The surface covered by the binder combined a hydrophobic patch, formed largely by helices, with a group of strands rich in charged side chains and their adjoining loops. It belonged to a GNAT family acetyltransferase from Streptococcus, and the binder was a helical miniprotein of 63 residues. All structures and binding outcomes described here were predicted by computation, not measured.

The target sequence was: MFTRKDGFAIRPLKADDLEMYYEEGFHPLDPAVVYFTGGTADFSKEEIRAYLNKISQDRSRFDFAILNPQGRIIGEVVINEIDQEVRQANFRILLFSKAYRHRGIGSWATNFALDFAFQELNLHRLSLEVFSYNQAAQAMYRKVGFKEEGRLRHAILDGENYADLILMAILEEDYRQLRTGGC

The starting binder sequence was: MSIATRVFLKRVTRNGLRSGMTPEEVFEKYKDLFNEKEQEMFKDIIEDFAIRGALAEYYNRLQ

Predicted structure:
């Protein structure tokens, strides 16, 4: 378990987390979520059980729970699409509530993922995708060492507005330079 | 699988699901572009976006 002084923690997401994971991340869904997704995000507990069982056995991905000081799941960190020949993976982070934004939780959890990817998995590259309107996430990713590699103009239609899809990555050399120079 | 193919798979999946296609409809529409191994990865990408992608995109929109 990887911990902060204020009691936040990161640990592997487990199959027996089902009840808490479902309650905190999927149920009850905000009516606005159901409307926005056209009902595609309205999952039964049984569907989430199957998902958790599948991903907990999948050696090509790592899924971590972000916990608050009370031990409840408030988000997740995902390293997936691992390609051992290229030594690359995809990164994703999600916080279930904006109440946890602006506390450094996102950057702390992202730095944990970098340490795991480059130290435990010995990857060469970790990549992500982020929408152009998410300026806060882009700024955080740049601060922890991600660099923009591409921009797919108007590749996202969000309701009636177009947005760009931004591709970012960090290489192991960038990671090591930041760790050597960053204290 | 090449990085270009992964970007394409994720793009068609994201756009299909957001336009109201079911996971099955997305897979059937594009599966013939890929070999059997790539099709398995495509199914995994679709499932990941269907369960987590929509929620993540929704919360990003809310700020």
């Amino acid at each position: 378990m990887f911990t902060r002084k204020d009691g936040f923690a990161i640990r592997p997401l487990k199959a027996d987390d089902l009840e808490m994971y479902y309650e905190e991340g999927f149920h009850p869904l905000d009516p606005a979520v159901v409307y926005f997704t056209g009902g595609t995000a309205d999952f039964s507990k049984e569907e989430i059980r199957a998902y958790l069982n599948k991903i907990s056995q999948d050696r090509s991905r790592f899924d971590f729970a972000i916990l608050n000081p009370q031990g409840r799941i408030i988000g997740e960190v995902v390293i997936n699409e691992i390609d051992q020949e290229v030594r690359q993976a995809n990164f994703r982070i999600l916080l279930f509530s904006k109440a946890y934004r602006h506390r450094g939780i996102g950057s702390w959890a992202t730095n944990f993922a970098l340490d795991f990817a480059f130290q435990e998995l010995n990857l060469h590259r970790l990549s992500l995708e982020v929408f152009s309107y998410n300026q806060a996430a882009q700024a955080m990713y740049r601060k922890v060492g991600f660099k923009e590699e591409g921009r797919l103009r108007h590749a996202i239609l969000d309701g009636e507005n177009y947005a760009d899809l931004i591709l970012m990555a960090i290489l192991e050399e960038d990671y090591r330079q930041l760790r050597t120079g960053g204290c | 699988m090449s990085i270009a193919t992964r970007v394409f798979l994720k793009r068609v999946t994201r756009n299909g699901l957001r336009s109201g296609m079911t996971p099955e409809e997305v897979f059937e529409k594009y599966k013939d572009l890929f070999n059997e191994k790539e099709q398995e990865m495509f199914k995994d990408i679709i499932e990941d976006f269907a369960i987590r992608g929509a929620l993540a995109e929704y919360y990003n929109r809310l700020q």

The binder's first helix presented basic side chains to target Glu81, Asp83, Glu129 and Asp158, while its third helix lay against target Phe26, Val33, Phe36, Tyr51 and Arg92. Each step was built on and compared with the running best, initially the starting design.

The first step, p.Lys10Arg, altered a lysine in the first helix that formed salt bridges with target Glu81 and Glu129 and a hydrogen bond with target Asn90. The variant was predicted to be as good a binder as the running best and was not retained. Arginine kept the salt bridges but not the hydrogen bond, suggesting that either positive side chain suited this acidic site.

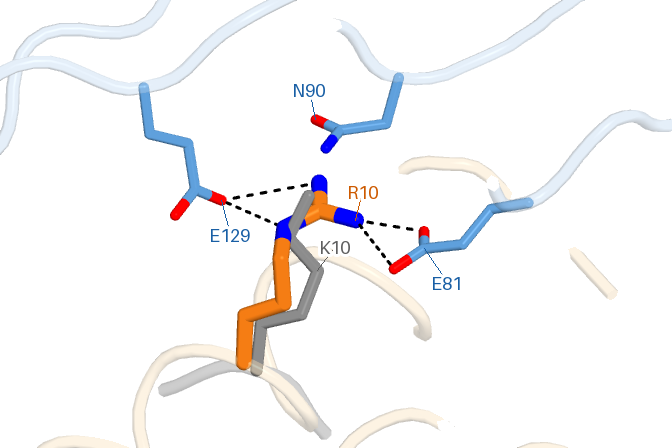
The p.Lys10Arg replacement, with the old side chain in gray, the new one in orange, and target Glu81, Asn90 and Glu129 in blue. These views use one predicted model apiece and draw its polar contacts as dashes; a bond that most other predictions lack is treated as absent in the text.

The second step paired p.Asp48Leu with p.Glu57Leu in the third helix. Binder Asp48 had formed salt bridges with target Arg61 and Arg92 and a hydrogen bond with target Tyr51, while binder Glu57 rested against target Phe131. With both leucines installed, the design was expected to prove a far inferior binder, and it was discarded. It could not be placed reliably on the target, so its contacts were unknown. Loss of the acidic partner of the target arginines was a plausible cause, although neither replacement was tested alone.

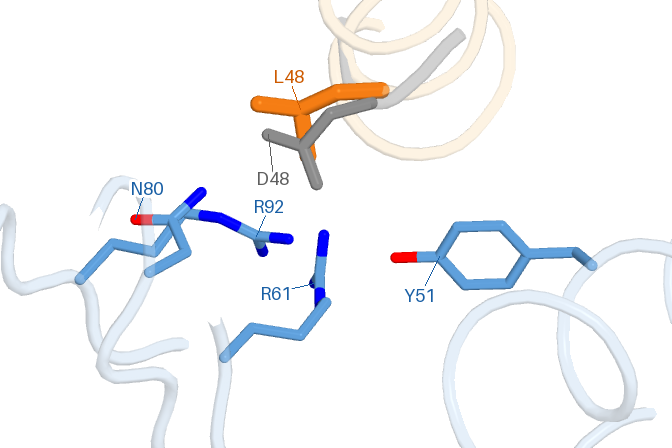
The p.Asp48Leu replacement among target Tyr51, Arg61, Asn80 and Arg92.

In the third step, p.Ala54Val and p.Tyr58Leu changed the same helix, where the alanine touched target Thr37 and the tyrosine covered target Ala32 and Val33. All told, the variant was modelled to bind about as strongly as the running best, which stayed in place. Valine only grazed Thr37, and leucine lay against target Val33 and Phe36. One set of hydrophobic contacts may have substituted for another, or opposing effects may have cancelled.

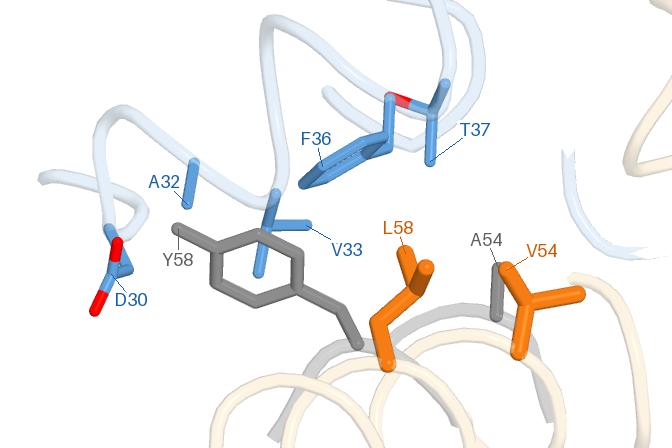
The p.Ala54Val and p.Tyr58Leu replacements beside target Ala32, Val33, Phe36 and Thr37.

The fourth step introduced p.Arg61Lys near the end of the third helix, where the arginine contacted target Phe36 and formed a salt bridge with target Asp158. Regarding the target, the variant was computed to be on a par with the running best, and it was set aside. Lysine preserved these interactions and also touched target Tyr133, consistent with a conservative exchange of long, positive side chains.

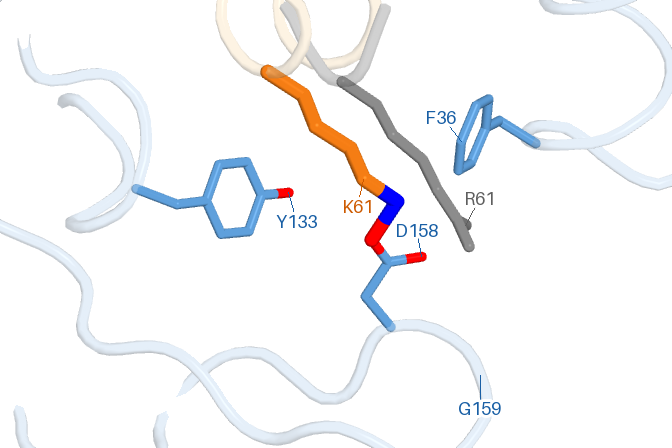
The p.Arg61Lys replacement with target Phe36, Tyr133 and Asp158.

The fifth step combined p.Arg52Thr in the third helix with p.Gln63Met at the C-terminus. Binder Arg52 had reached among target Tyr21, Phe26, Tyr51 and Phe96, hydrogen bonding to Tyr21 and pairing with target Glu76 while lying close to target Arg92. Binder Gln63 had only brushed target Lys98, Arg101 and Tyr133. With these replacements installed, the design was predicted to prove a superior binder, and it became the running best. Threonine hydrogen bonded to target Tyr51 and Arg92, while methionine lightly touched target Arg101, Ala136 and Met140. Relief of repulsion between the arginines may have outweighed the lost salt bridge, but the gain could not be assigned to either replacement alone.

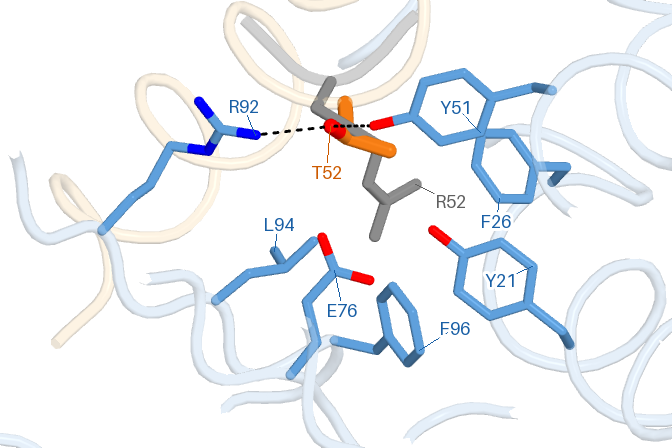
The p.Arg52Thr replacement among target Tyr21, Phe26, Tyr51, Glu76, Arg92 and Phe96.

The sixth step, p.Ala54Leu, returned to the alanine facing target Thr37. All told, the variant was computed to bind the target more strongly, and the leucine was carried forward. It still contacted Thr37, while binder Lys10 and Arg14 gained packing against target Glu81 and Leu165, respectively. Leucine, which reaches further than alanine or valine, probably filled the space beside the threonine better.

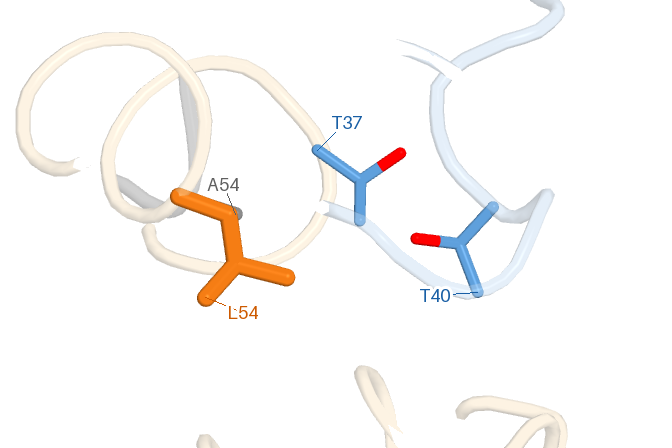
The p.Ala54Leu replacement next to target Thr37 and Thr40.

The seventh step brought together p.Leu17Val and p.Leu62Arg. In the first helix, Leu17 had skimmed target Thr37, Gly38 and Thr40; in the third, the backbone of Leu62 had hydrogen bonded to target Arg101. The variant was predicted to be a much worse binder than the running best and was dropped. Valine made the same marginal contacts and the backbone bond survived, but the new arginine lay near target Lys98. Repulsion between these positive charges was a likely contributor, though a cost from the valine, which favors helices less than leucine, could not be excluded.

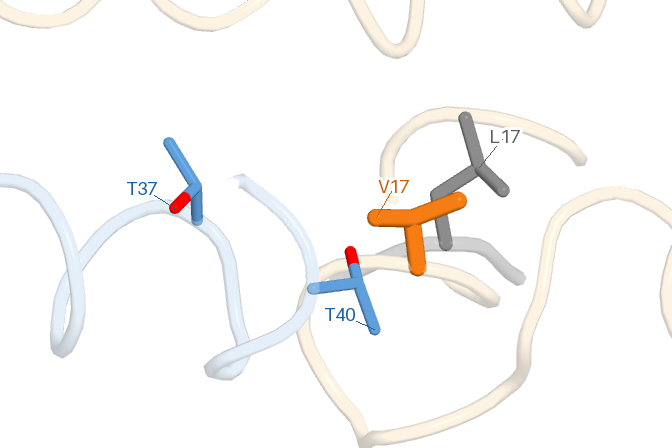
The p.Leu17Val replacement near target Thr37 and Thr40.

In the eighth step, p.Arg14Gln changed a first-helix arginine that formed a salt bridge with target Glu129 and lay across target Phe131 and Leu165. With glutamine installed, the design was expected to prove an inferior binder, so the arginine stayed. Glutamine made only glancing contact with target Phe131 and Ile156. Being shorter and neutral, it apparently supplied neither the packing nor the charge this site favored.

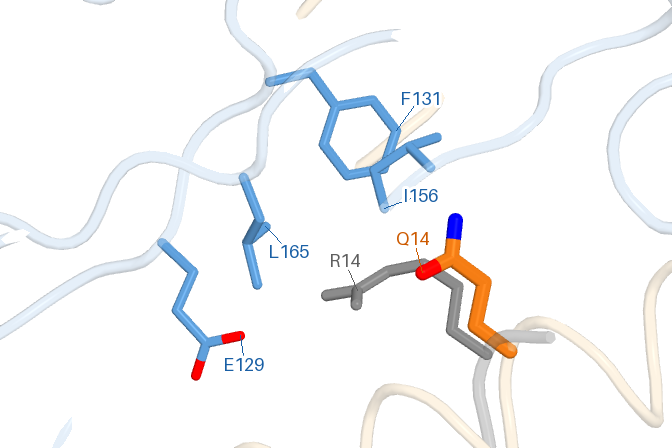
The p.Arg14Gln replacement with target Glu129, Phe131, Ile156 and Leu165.

The ninth step placed p.Gly20Gln in the loop after the first helix, where the glycine scarcely reached target Gly38. All told, the variant was modelled to bind no differently, and it was not kept. Glutamine settled against Gly38, but this peripheral contact seemed to add little.

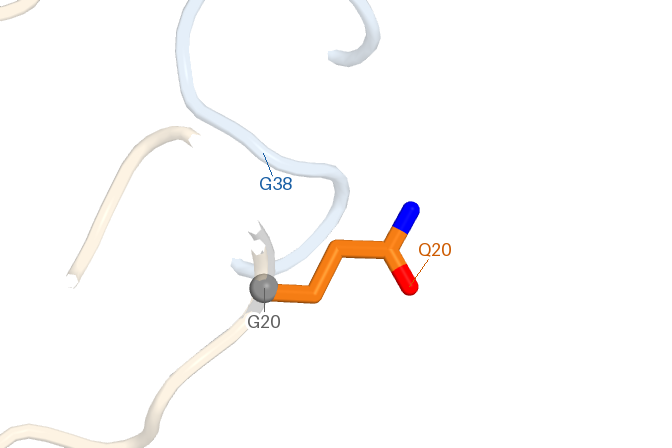
The p.Gly20Gln replacement beside target Gly38.

The tenth step, p.Val7Ile, enlarged a first-helix residue in faint contact with target Glu129 and Leu152. Regarding the target, the variant was computed to match the running best, which was left unchanged. Isoleucine also approached target Leu167, but all its contacts remained tenuous, so the extra carbon presumably buried little surface.

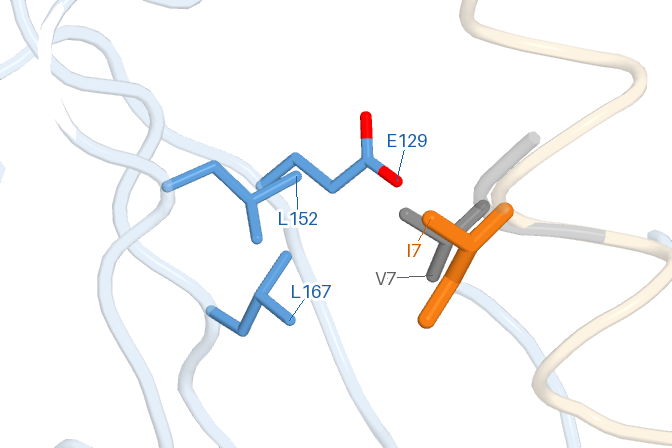
The p.Val7Ile replacement facing target Glu129, Leu152 and Leu167.

The eleventh step was p.Thr52Ile. In the running best, this threonine contacted target Phe26 and Tyr51 and hydrogen bonded to target Glu76 and Arg92. With isoleucine installed, the design was predicted to prove an equivalent binder, and threonine was retained. Isoleucine gave up the hydrogen bonds and rested against target Glu76 and Leu94. The position therefore appeared to accept a compact, uncharged side chain, whether polar or not.

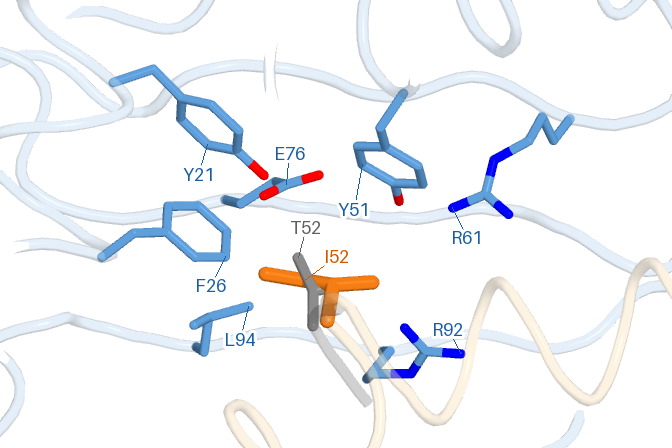
The p.Thr52Ile replacement among target Phe26, Tyr51, Glu76, Arg92 and Leu94.

The twelfth step joined p.Ala56Met with p.Tyr58Leu in the third helix. The alanine had sat against target Arg92, and the tyrosine against target Ala32, Val33 and Phe36. All told, the variant was modelled to bind far more weakly, and it was rejected. Methionine contacted target Leu94, which binder Leu55 no longer did, and the new leucine touched target Val33 and Phe36. Because p.Tyr58Leu had been tolerated in the third step, crowding by methionine was a reasonable inference. Binder position 54 differed between those variants, however, so the comparison did not isolate the cause.

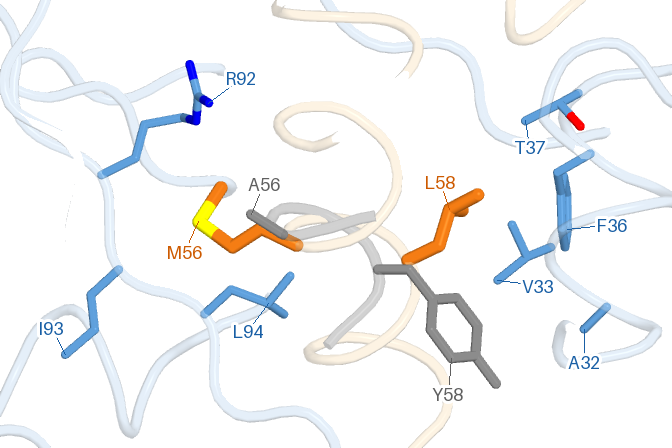
The p.Ala56Met and p.Tyr58Leu replacements with target Ala32, Val33, Phe36, Arg92 and Leu94.

In the thirteenth step, p.Arg11Asn shortened a first-helix residue that only just reached target Ala155. The variant was predicted to be a better binder than the running best and took its place. Asparagine hydrogen bonded to the backbone of Ala155, as did binder Asn15 one helical turn away. The short amide seemed well placed to secure this target loop through its main chain.

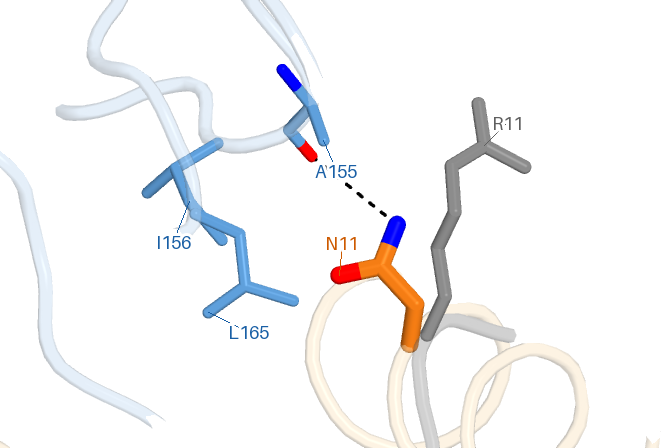
The p.Arg11Asn replacement near target Ala155, Ile156 and Leu165.

The fourteenth step, p.Gly20Ser, revisited the loop glycine at the margin of target Gly38. With serine installed, the design was expected to prove an equivalent binder, and glycine remained. The serine hydrogen bonded to the backbone of Gly38, but an exposed bond of this kind competes with water and may have yielded little net benefit.

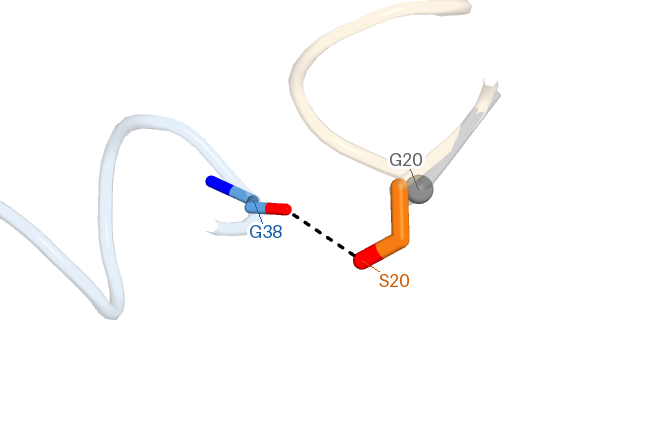
The p.Gly20Ser replacement beside target Gly38.

The fifteenth step applied p.Tyr58Met to the third-helix tyrosine spanning target Ala32, Val33 and Phe36. All told, the variant was computed to bind far more weakly, and the tyrosine was kept. Methionine retained Phe36 but left Ala32 and Val33 for target Thr37 and Phe131, and binder Asn11 lost its hydrogen bond to target Ala155. Coverage of Val33, which leucine had preserved in the third step, may have helped to seat the binder, although the twelfth step indicated that it was not sufficient.

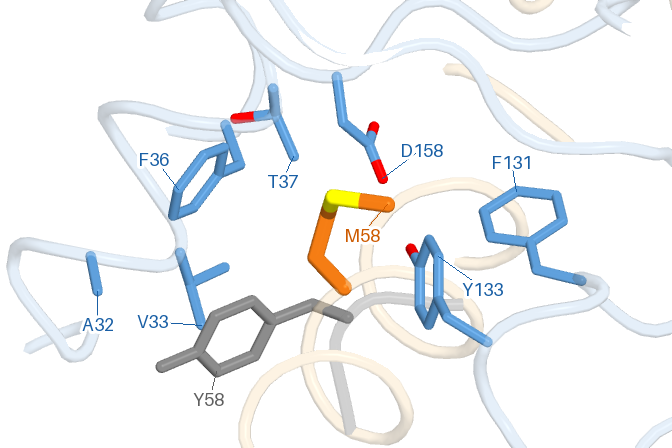
The p.Tyr58Met replacement among target Ala32, Val33, Phe36, Thr37 and Phe131.

The best design overall was that of the thirteenth step, carrying p.Arg11Asn, p.Arg52Thr, p.Ala54Leu and p.Gln63Met. It was predicted to bind far better than the starting design, and its interface was modelled with confidence.

Its sequence was: MSIATRVFLKNVTRNGLRSGMTPEEVFEKYKDLFNEKEQEMFKDIIEDFAITGLLAEYYNRLM

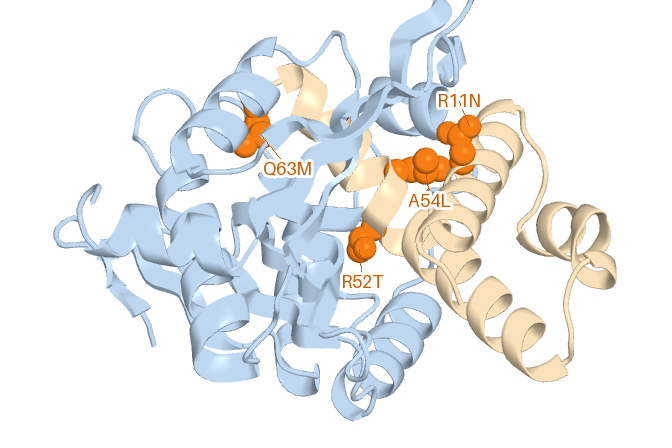
The whole final complex, with the target in pale blue, the binder in pale orange, and side chains differing from the start as orange spheres.

On the binder's first helix, the predictions favored positive charges facing target Glu81 and Glu129, with lysine or arginine at position 10 and arginine at 14, together with asparagine at 11 to engage the backbone of target Ala155. On the third helix, they favored leucine at 54 against target Thr37 and tyrosine at 58 over target Ala32, Val33 and Phe36. Paired replacements gave less direct support to an acid at 48 facing target Arg61 and Arg92, a compact neutral residue at 52 and a small one at 56. Binder Ile51, Leu55 and Tyr59 supplied further hydrophobic contacts but were never varied, whereas the replacements tried at positions 7, 20 and 61 made little predicted difference. The predictions argued against glutamine at 14 and methionine at 58 and, more tentatively, against exchanging the acids at 48 and 57 for leucines, adding bulk at 56, or placing positive charge beside target Arg92 or Lys98.